# Side-chain replacements in a minibinder against a dual specificity protein phosphatase

The target is a dual specificity protein phosphatase family protein from Betaproteobacteria.

Target sequence: MSLKTVIFMGRIEAEAEPARSDWAVISLSEWGSETAKLKDGWYAVLRQEFHDIDQEMPDEPYVLFSEDQAREMIRFVETVEANGIDGILVHCRAGISRSAAVAKWIAGRYDLPFPEGYSLYNKHVFRVLLSAENL

Starting binder sequence: NEVRREELFRMMAPLIIVREERGIFDDELVEEIMKRFGFKSAMEFVEEYEKVREELKREGKLRF

The two are predicted to dock like this:
């Protein structure tokens, strides 16, 4: 049992965070947007791009979080945990919806704290992660 | 105060309505609201968001 902490925050806060060599980062941005300028020294960084949409909308031009992205994220988290990493930082632009969903999933998977009553996590991201981990 | 509360409501209500109708969470607007009104944490923002959402529901401005 190595993973002790998961936290989520916005892009500006994540860019300011001093790197920790025993922490990994999951860095989420909007499709086609500028990626976060994270400091050097994090153990590992996974970068993914998708829009902050929490319901499927056929015929809309948005890029939703996909099953392939979920599998990649799950593999990343499992690898990081297996290597004895202490914590995971998840961020998106505002630090409210997408990163909260990923952090919620990680917290549930590894019995870590997550803020009770937090209602604004992206429901689509959370559901896709739950679905993908059962396959 | 009431002026600042009215300004917060005016900015936050469109954010909530668009999310409820389209499922789109406008991260740029969220970031602007958080900066303008001094929200220090995600949970602080969530709590206020939910208060405004409930008020909009009482006013009949949201679909359910």
């Amino acid at each position: 049992m190595s993973l002790k902490t998961v936290i989520f925050m916005g892009r500006i806060e994540a860019e300011a965070e001093p790197a920790r060599s025993d922490w990994a980062v999951i860095s989420l941005s909007e499709w086609g947007s500028e990626t976060a300028k994270l400091k050097d020294g994090w153990y590992a960084v996974l970068r993914q791009e998708f829009h902050d949409i929490d319901q499927e909308m056929p015929d809309e031009p948005y890029v939703l979080f996909s099953e392939d992205q979920a599998r990649e994220m799950i593999r990343f988290v499992e690898t990081v945990e297996a290597n004895g990493i202490d914590g995971i930082l998840v961020h998106c632009r505002a630090g409210i919806s997408r990163s909260a969903a990923v952090a919620k999933w990680i917290a549930g998977r590894y019995d870590l704290p997550f803020p009770e009553g937090y209602s604004l996590y992206n429901k689509h991201v959370f559901r896709v992660l739950l679905s993908a981990e059962n396959l | 105060n009431e002026v600042r509360r009215e300004e917060l409501f005016r900015m936050m209500a469109p954010l909530i309505i668009v999310r409820e109708e389209r499922g789109i969470f406008d991260d740029e607007l969220v970031e602007e609201i958080m900066k303008r009104f001094g929200f220090k944490s995600a949970m602080e923002f969530v709590e206020e968001y939910e208060k405004v959402r409930e008020e909009l529901k009482r006013e009949g401005k949201l679909r359910f």

All structures and outcomes below are predicted by a structural model, and none has been verified by experiment.

(1) The first candidate introduces A42K into helix 3 of the starting binder, where A42 rests against target F8 and Y118. Its predicted binding outperforms that of the starting design, so it becomes the parent, the design on which further candidates are built and against which they are compared. K42 keeps both contacts, reaches target I96 and forms a hydrogen bond to the backbone of target F8. Lysine probably suits this site because its aliphatic stem can cover nonpolar surface while its amino group finds a polar partner. Binder R19 also changes partners, giving up a salt bridge with target D54 and an unfavorable approach to target K123 for hydrogen bonds to target S97 and L120.

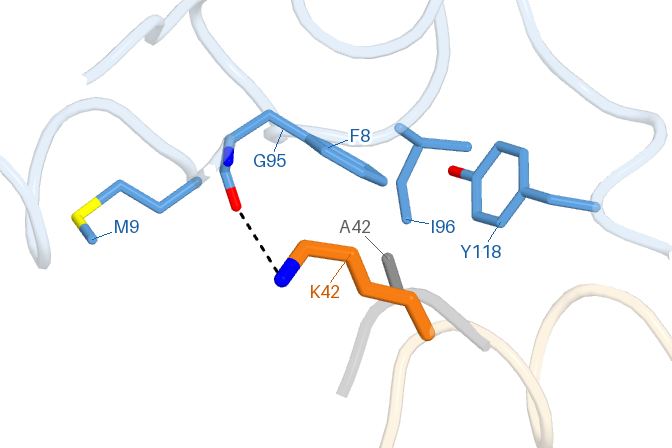
The A42K site with target F8, I96 and Y118, showing the old side chain in gray, the new one in orange and target residues in blue. In every panel, a dashed line is a polar contact in that particular model; the description keeps to bonds found in a majority of the models.

(2) R19Q replaces the helix 1 arginine that hydrogen-bonds to target S97 and to the backbone of target L120. With this replacement, the complex is predicted to be far less stable, and the parent is retained. The model finds no reliable placement for the binder. Glutamine can donate hydrogen bonds, but it is shorter than arginine and uncharged, and may be unable to serve both partners.

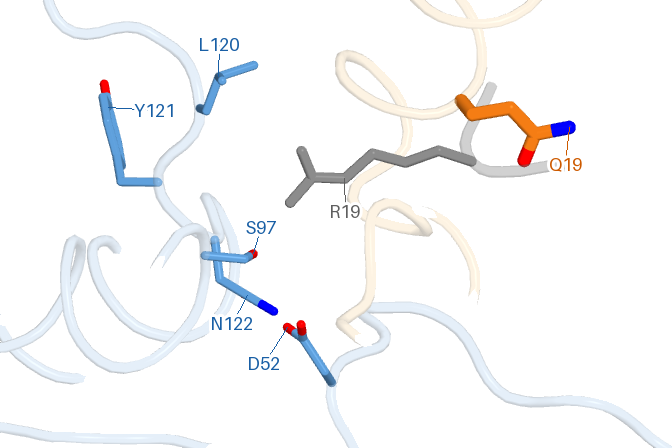
The R19Q site with target D52, S97 and L120.

(3) This candidate combines I17R and I24L. Binder I17, in helix 1, has no persistent contact with the target, whereas I24, in the loop that follows, lies against target I53, M57 and Y62. The pair is expected to leave binding essentially unchanged and is not carried forward. R17 also stays clear of the target, and L24 keeps I53 and Y62 but loses M57. Leucine matches isoleucine in size and hydrophobicity, which may be enough for this patch.

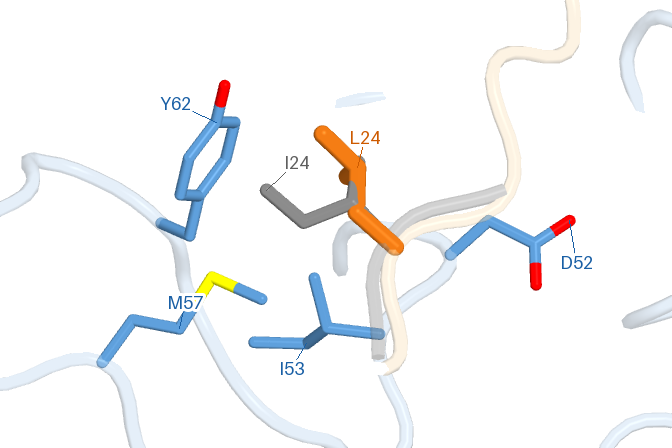
The I24L site with target I53, M57 and Y62.

(4) I24T is paired with M43N. Binder I24 contacts target I53, M57 and Y62, and M43, in helix 3, touches target Y118. In the model, this candidate underperforms the parent by a wide margin and is set aside. T24 retains I53 and Y62, N43 has no lasting contact, and binder V30 separates from target I96, although binder R22 now touches target M57. Both replacements put a smaller, polar side chain against largely nonpolar surface, a plausible cost that cannot be apportioned between them.

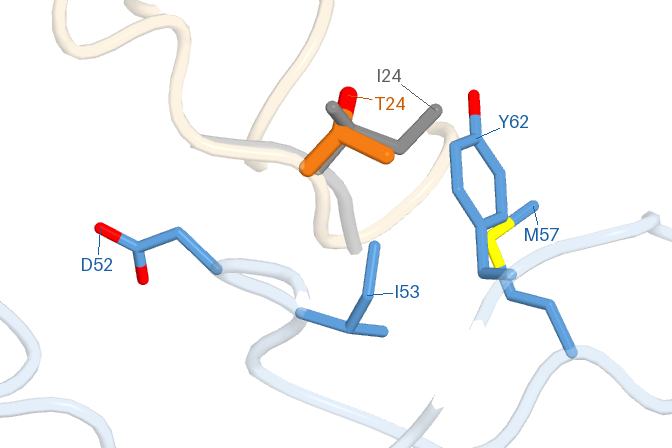
The I24T site with target I53, M57 and Y62.

(5) E32K reverses the charge of a helix 2 residue that makes no consistent contact with the target. A binder carrying it is predicted to form a less stable complex, so the parent stands. K32 does not engage the target either, and the contacts offer no direct explanation. The one difference is that binder R19 now lies near target K123, bringing two positive charges together.

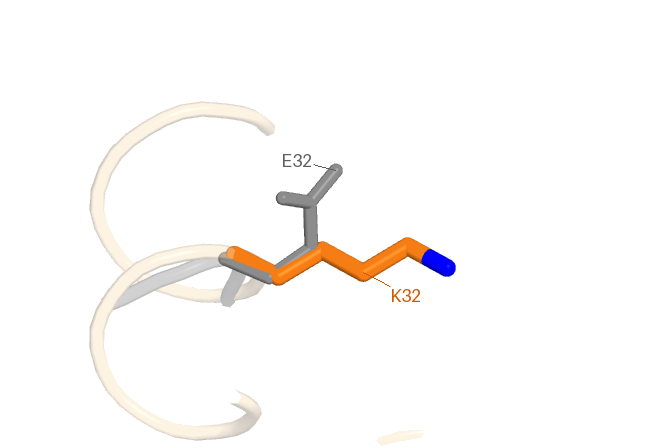
The E32K site, with no target residue close enough to be drawn.

(6) F25G removes the side chain of a loop residue whose ring lies against target D52, I96 and S97 and whose backbone hydrogen-bonds to that of D52. The replacement is expected to weaken binding greatly and is not kept. G25 preserves the backbone bond but none of the side-chain packing. Binder D27 also loses its packing against target D52, while gaining a hydrogen bond to the backbone of target A94. The backbone bond thus appears insufficient without a ring to fill the adjoining space.

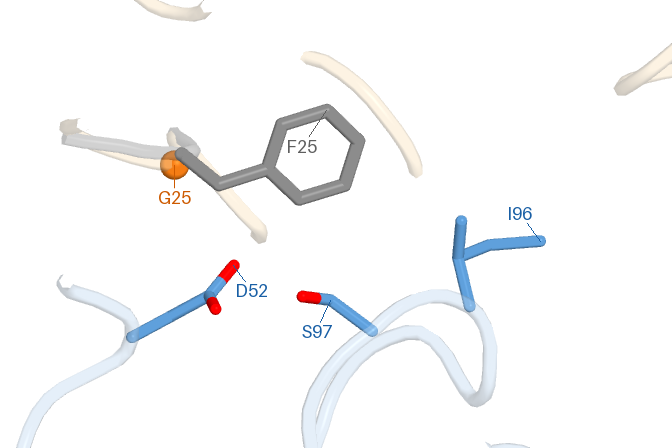
The F25G site with target D52, I96 and S97.

(7) R22A and Y49E are introduced together. Binder R22, at the end of helix 1, hydrogen-bonds through its backbone to target Q55 and can form a salt bridge with target E60, while Y49, in helix 3, covers target L120. Computed binding falls far short of the parent's, and neither replacement is adopted. The binder's position is too uncertain for contacts to be assigned. Alanine cannot form a salt bridge, and glutamate is a poor substitute for an aromatic ring beside a leucine, so either could be responsible.

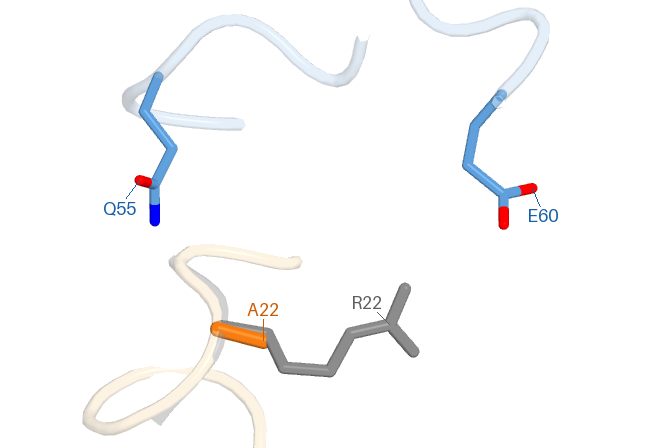
The R22A site with target Q55 and E60, with the variant superimposed on the parent's pose.

(8) F45L and E48A both fall in helix 3, where binder F45 contacts target I96 and L120 and E48 has no regular target partner. With both in place, the complex is predicted to be more stable, and this candidate becomes the parent, retaining K42. L45 touches the same two residues, A48 touches none, and binder V30 loses contact with target A94. The contacts do not account for the gain. Leucine may fit more easily between two aliphatic side chains, or alanine may stabilize the helix, but neither replacement is tested alone.

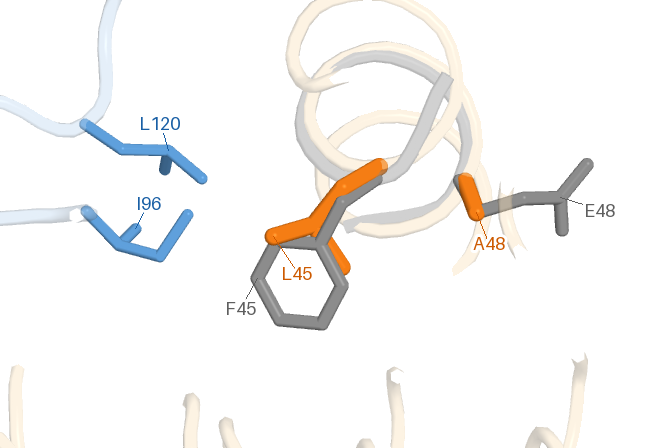
The F45L and E48A sites with target I96 and L120.

(9) P14E is combined with I24L. Binder P14 lies in helix 1 without a sustained target contact, and I24 still meets target I53, M57 and Y62. The expected effect on binding is negligible, and the parent is unchanged. E14 remains out of contact, and L24 again keeps only I53 and Y62. Nearby, binder R22 loses its salt bridge with target E60 and binder D27 its packing against target D52, while binder E31 lies closer against target R93. These contacts can apparently shift at little net cost.

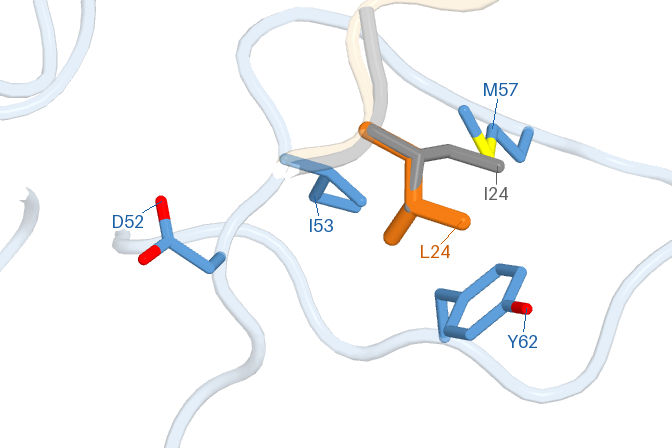
The I24L site with target I53, M57 and Y62.

(10) This candidate carries V30I and E50I. Binder V30, in helix 2, abuts target I96, and E50, in helix 3, hydrogen-bonds to target S119. Its modelled binding underperforms the parent's, and it is dropped. I30 only grazes target A94, I50 only grazes target S119, and binder R19 approaches the like-charged target K123. Isoleucine cannot reproduce the hydrogen bond at position 50, and its extra carbon may fit poorly at position 30. Either change could explain the decline.

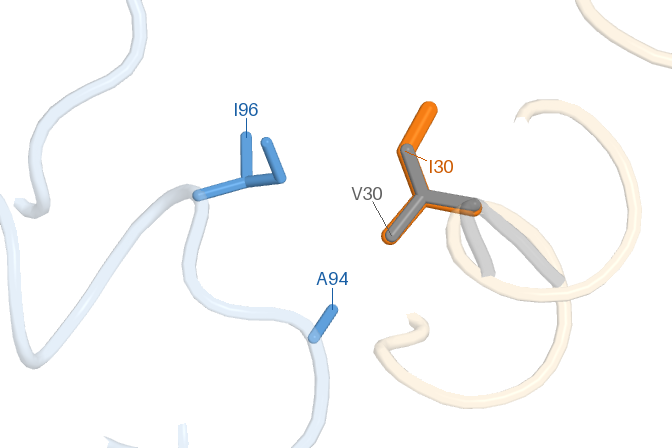
The V30I site with target A94 and I96.

(11) F25L substitutes an aliphatic side chain for the loop ring that contacts target D52, I96 and S97, at a position also joined to D52 by a backbone hydrogen bond. The resulting complex is predicted to be much less stable, and F25 is retained. L25 makes only marginal contact with the three residues, and the backbone bond is no longer seen. Binder R19 loses its hydrogen bond to target S97 and nears target K123, and binder D27 no longer rests on target D52. Together with F25G, this suggests that the site needs the size and flat shape of the ring, and that hydrophobicity alone is inadequate.

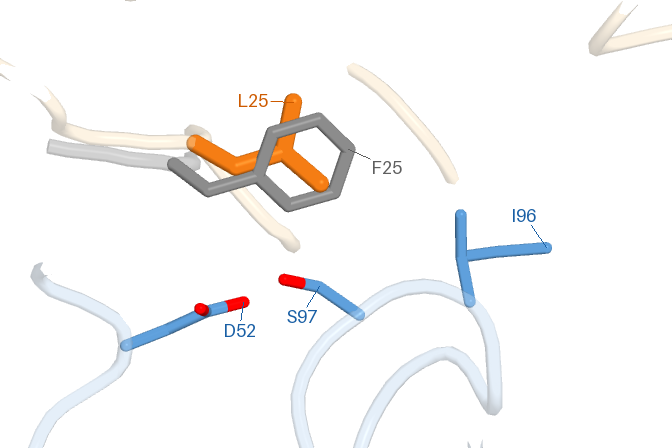
The F25L site with target D52, I96 and S97.

(12) I24L, at the loop position facing target I53, M57 and Y62, is now paired with E32K, at a helix 2 position with no steady partner on the target. The combination is expected to weaken binding severely and is not adopted. No dependable binding arrangement emerges. E32K is the likelier cause, since it was unfavorable alone in the previous parent and I24L has been tolerated in other pairs, although the two may compound each other.

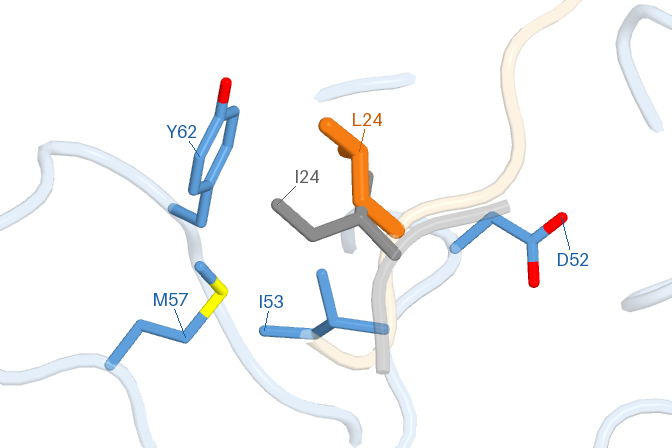
The I24L site with target I53, M57 and Y62.

(13) I24L is introduced alone, replacing the isoleucine that touches target I53, M57 and Y62. Predicted binding parallels that of the parent, which keeps I24. L24 contacts I53 and Y62 but not M57, so this residue's contact with M57 appears dispensable. The result also supports a role for E32K in the preceding candidate's decline.

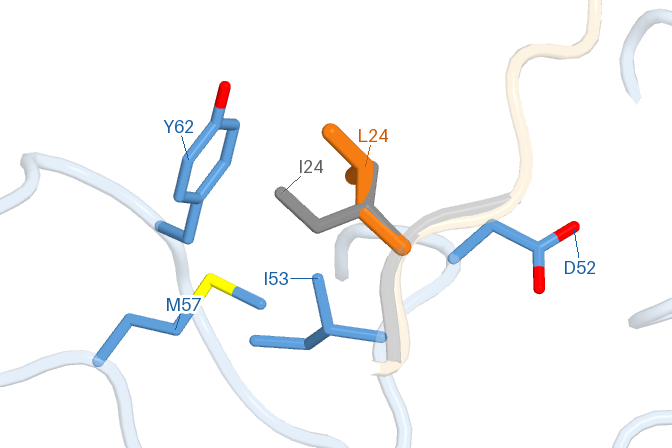
The single I24L replacement with target I53, M57 and Y62.

(14) R19L is combined with V46Y. Binder R19 hydrogen-bonds to target S97 and the backbone of target L120, and V46, in helix 3, sits against target Y118 and L120. If the binder acquires both, the complex is predicted to be far less stable, so neither is kept. The model cannot settle on a position for the binder. Leucine has no side-chain hydrogen bond donor, and losing R19 may suffice, as it did with R19Q. Tyrosine may also crowd a space suited to valine, but its effect is not isolated.

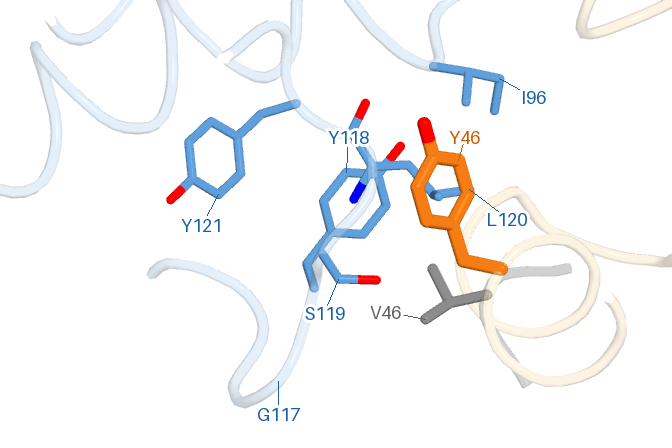
The V46Y site with target Y118, S119 and L120, with the variant overlaid on the parent's pose.

(15) I17R and R53K alter binder residues in helices 1 and 3, respectively, neither of which is in stable contact with the target. The pair is expected to weaken binding sharply, and the parent stands. The binder is not placed with any confidence, a result the parent's contacts do not explain. I17R was tolerated alongside I24L in an earlier parent, which could implicate R53K or the combination, perhaps through an effect on the binder's own fold.

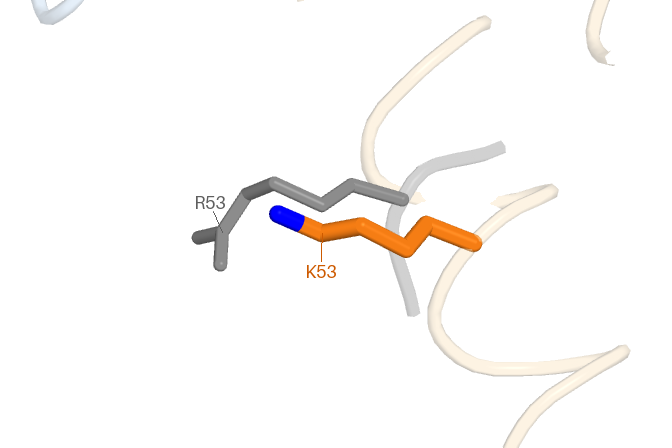
The R53K site, with the variant superimposed on the parent's pose and no target residue near enough to be drawn.

(16) R19N places a short amide at the helix 1 position that hydrogen-bonds to target S97 and the backbone of target L120. In the prediction, this candidate greatly underperforms the parent and is discarded. N19 makes no lasting contact with the target. Every candidate lacking R19 has fared poorly, which suggests that arginine's reach and its multiple hydrogen bond donors are needed here.

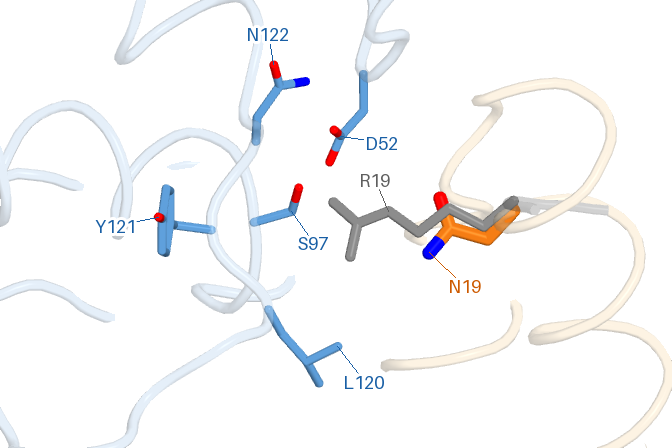
The R19N site with target D52, S97 and L120.

(17) P14E is introduced alone, at a helix 1 position with no consistent target contact. The complex is predicted to be about as stable as before, and the replacement is not carried forward. E14 likewise stays out of contact. Removing a proline can regularize a helix, but any such effect does not appear to reach the interface.

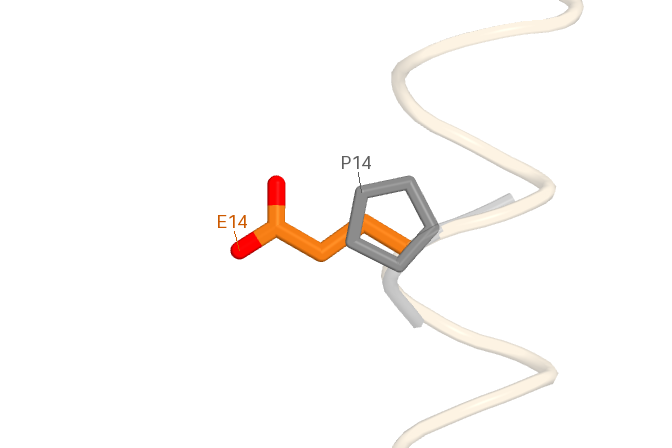
The P14E site, with no target residue within drawing range.

The best design is candidate 8, which carries A42K, F45L and E48A. Its predicted binding is far better than that of the starting design, and its interface is modelled with confidence.

Final binder sequence: NEVRREELFRMMAPLIIVREERGIFDDELVEEIMKRFGFKSKMELVEAYEKVREELKREGKLRF

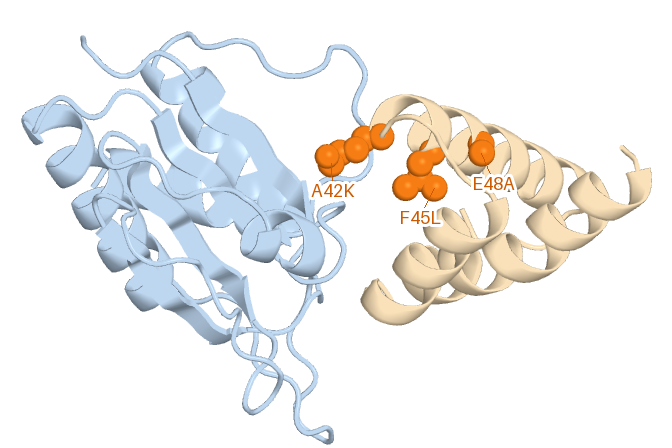
The whole final complex, with the target in pale blue, the binder in pale orange and side chains that differ from the start as orange spheres.

For this target, the predictions most clearly favor arginine at binder position 19, reaching target S97 and the L120 backbone, and phenylalanine at position 25, against target D52, I96 and S97. The binder loop also pairs its backbone with target D52 and D54 through F25 and G23, and position 24 accepts isoleucine or leucine against target I53 and Y62. At position 42, lysine is favored over alanine, apparently because it combines packing with a hydrogen bond to the target F8 backbone.

Target I96, Y118 and L120 form a largely nonpolar surface covered by binder V30, M34, M43, L45, V46 and Y49, with the evidence for L45 coming only from its pairing with A48. Around these contacts, the final model has salt bridges from binder R22, D27 and E31 to target E60, R98 and R93, respectively, and a hydrogen bond from binder E50 to target S119, although their individual contributions are untested.

The predictions disfavor shorter, uncharged side chains at binder position 19, glycine or leucine at 25, and lysine at 32. They also disfavor the pairs that put polar or charged residues on nonpolar contacts (I24T with M43N, and Y49E with R22A), as well as V30I with E50I. Positions outside the interface cannot be assumed free to vary: P14E is neutral in the model, whereas I17R with R53K is strongly unfavorable.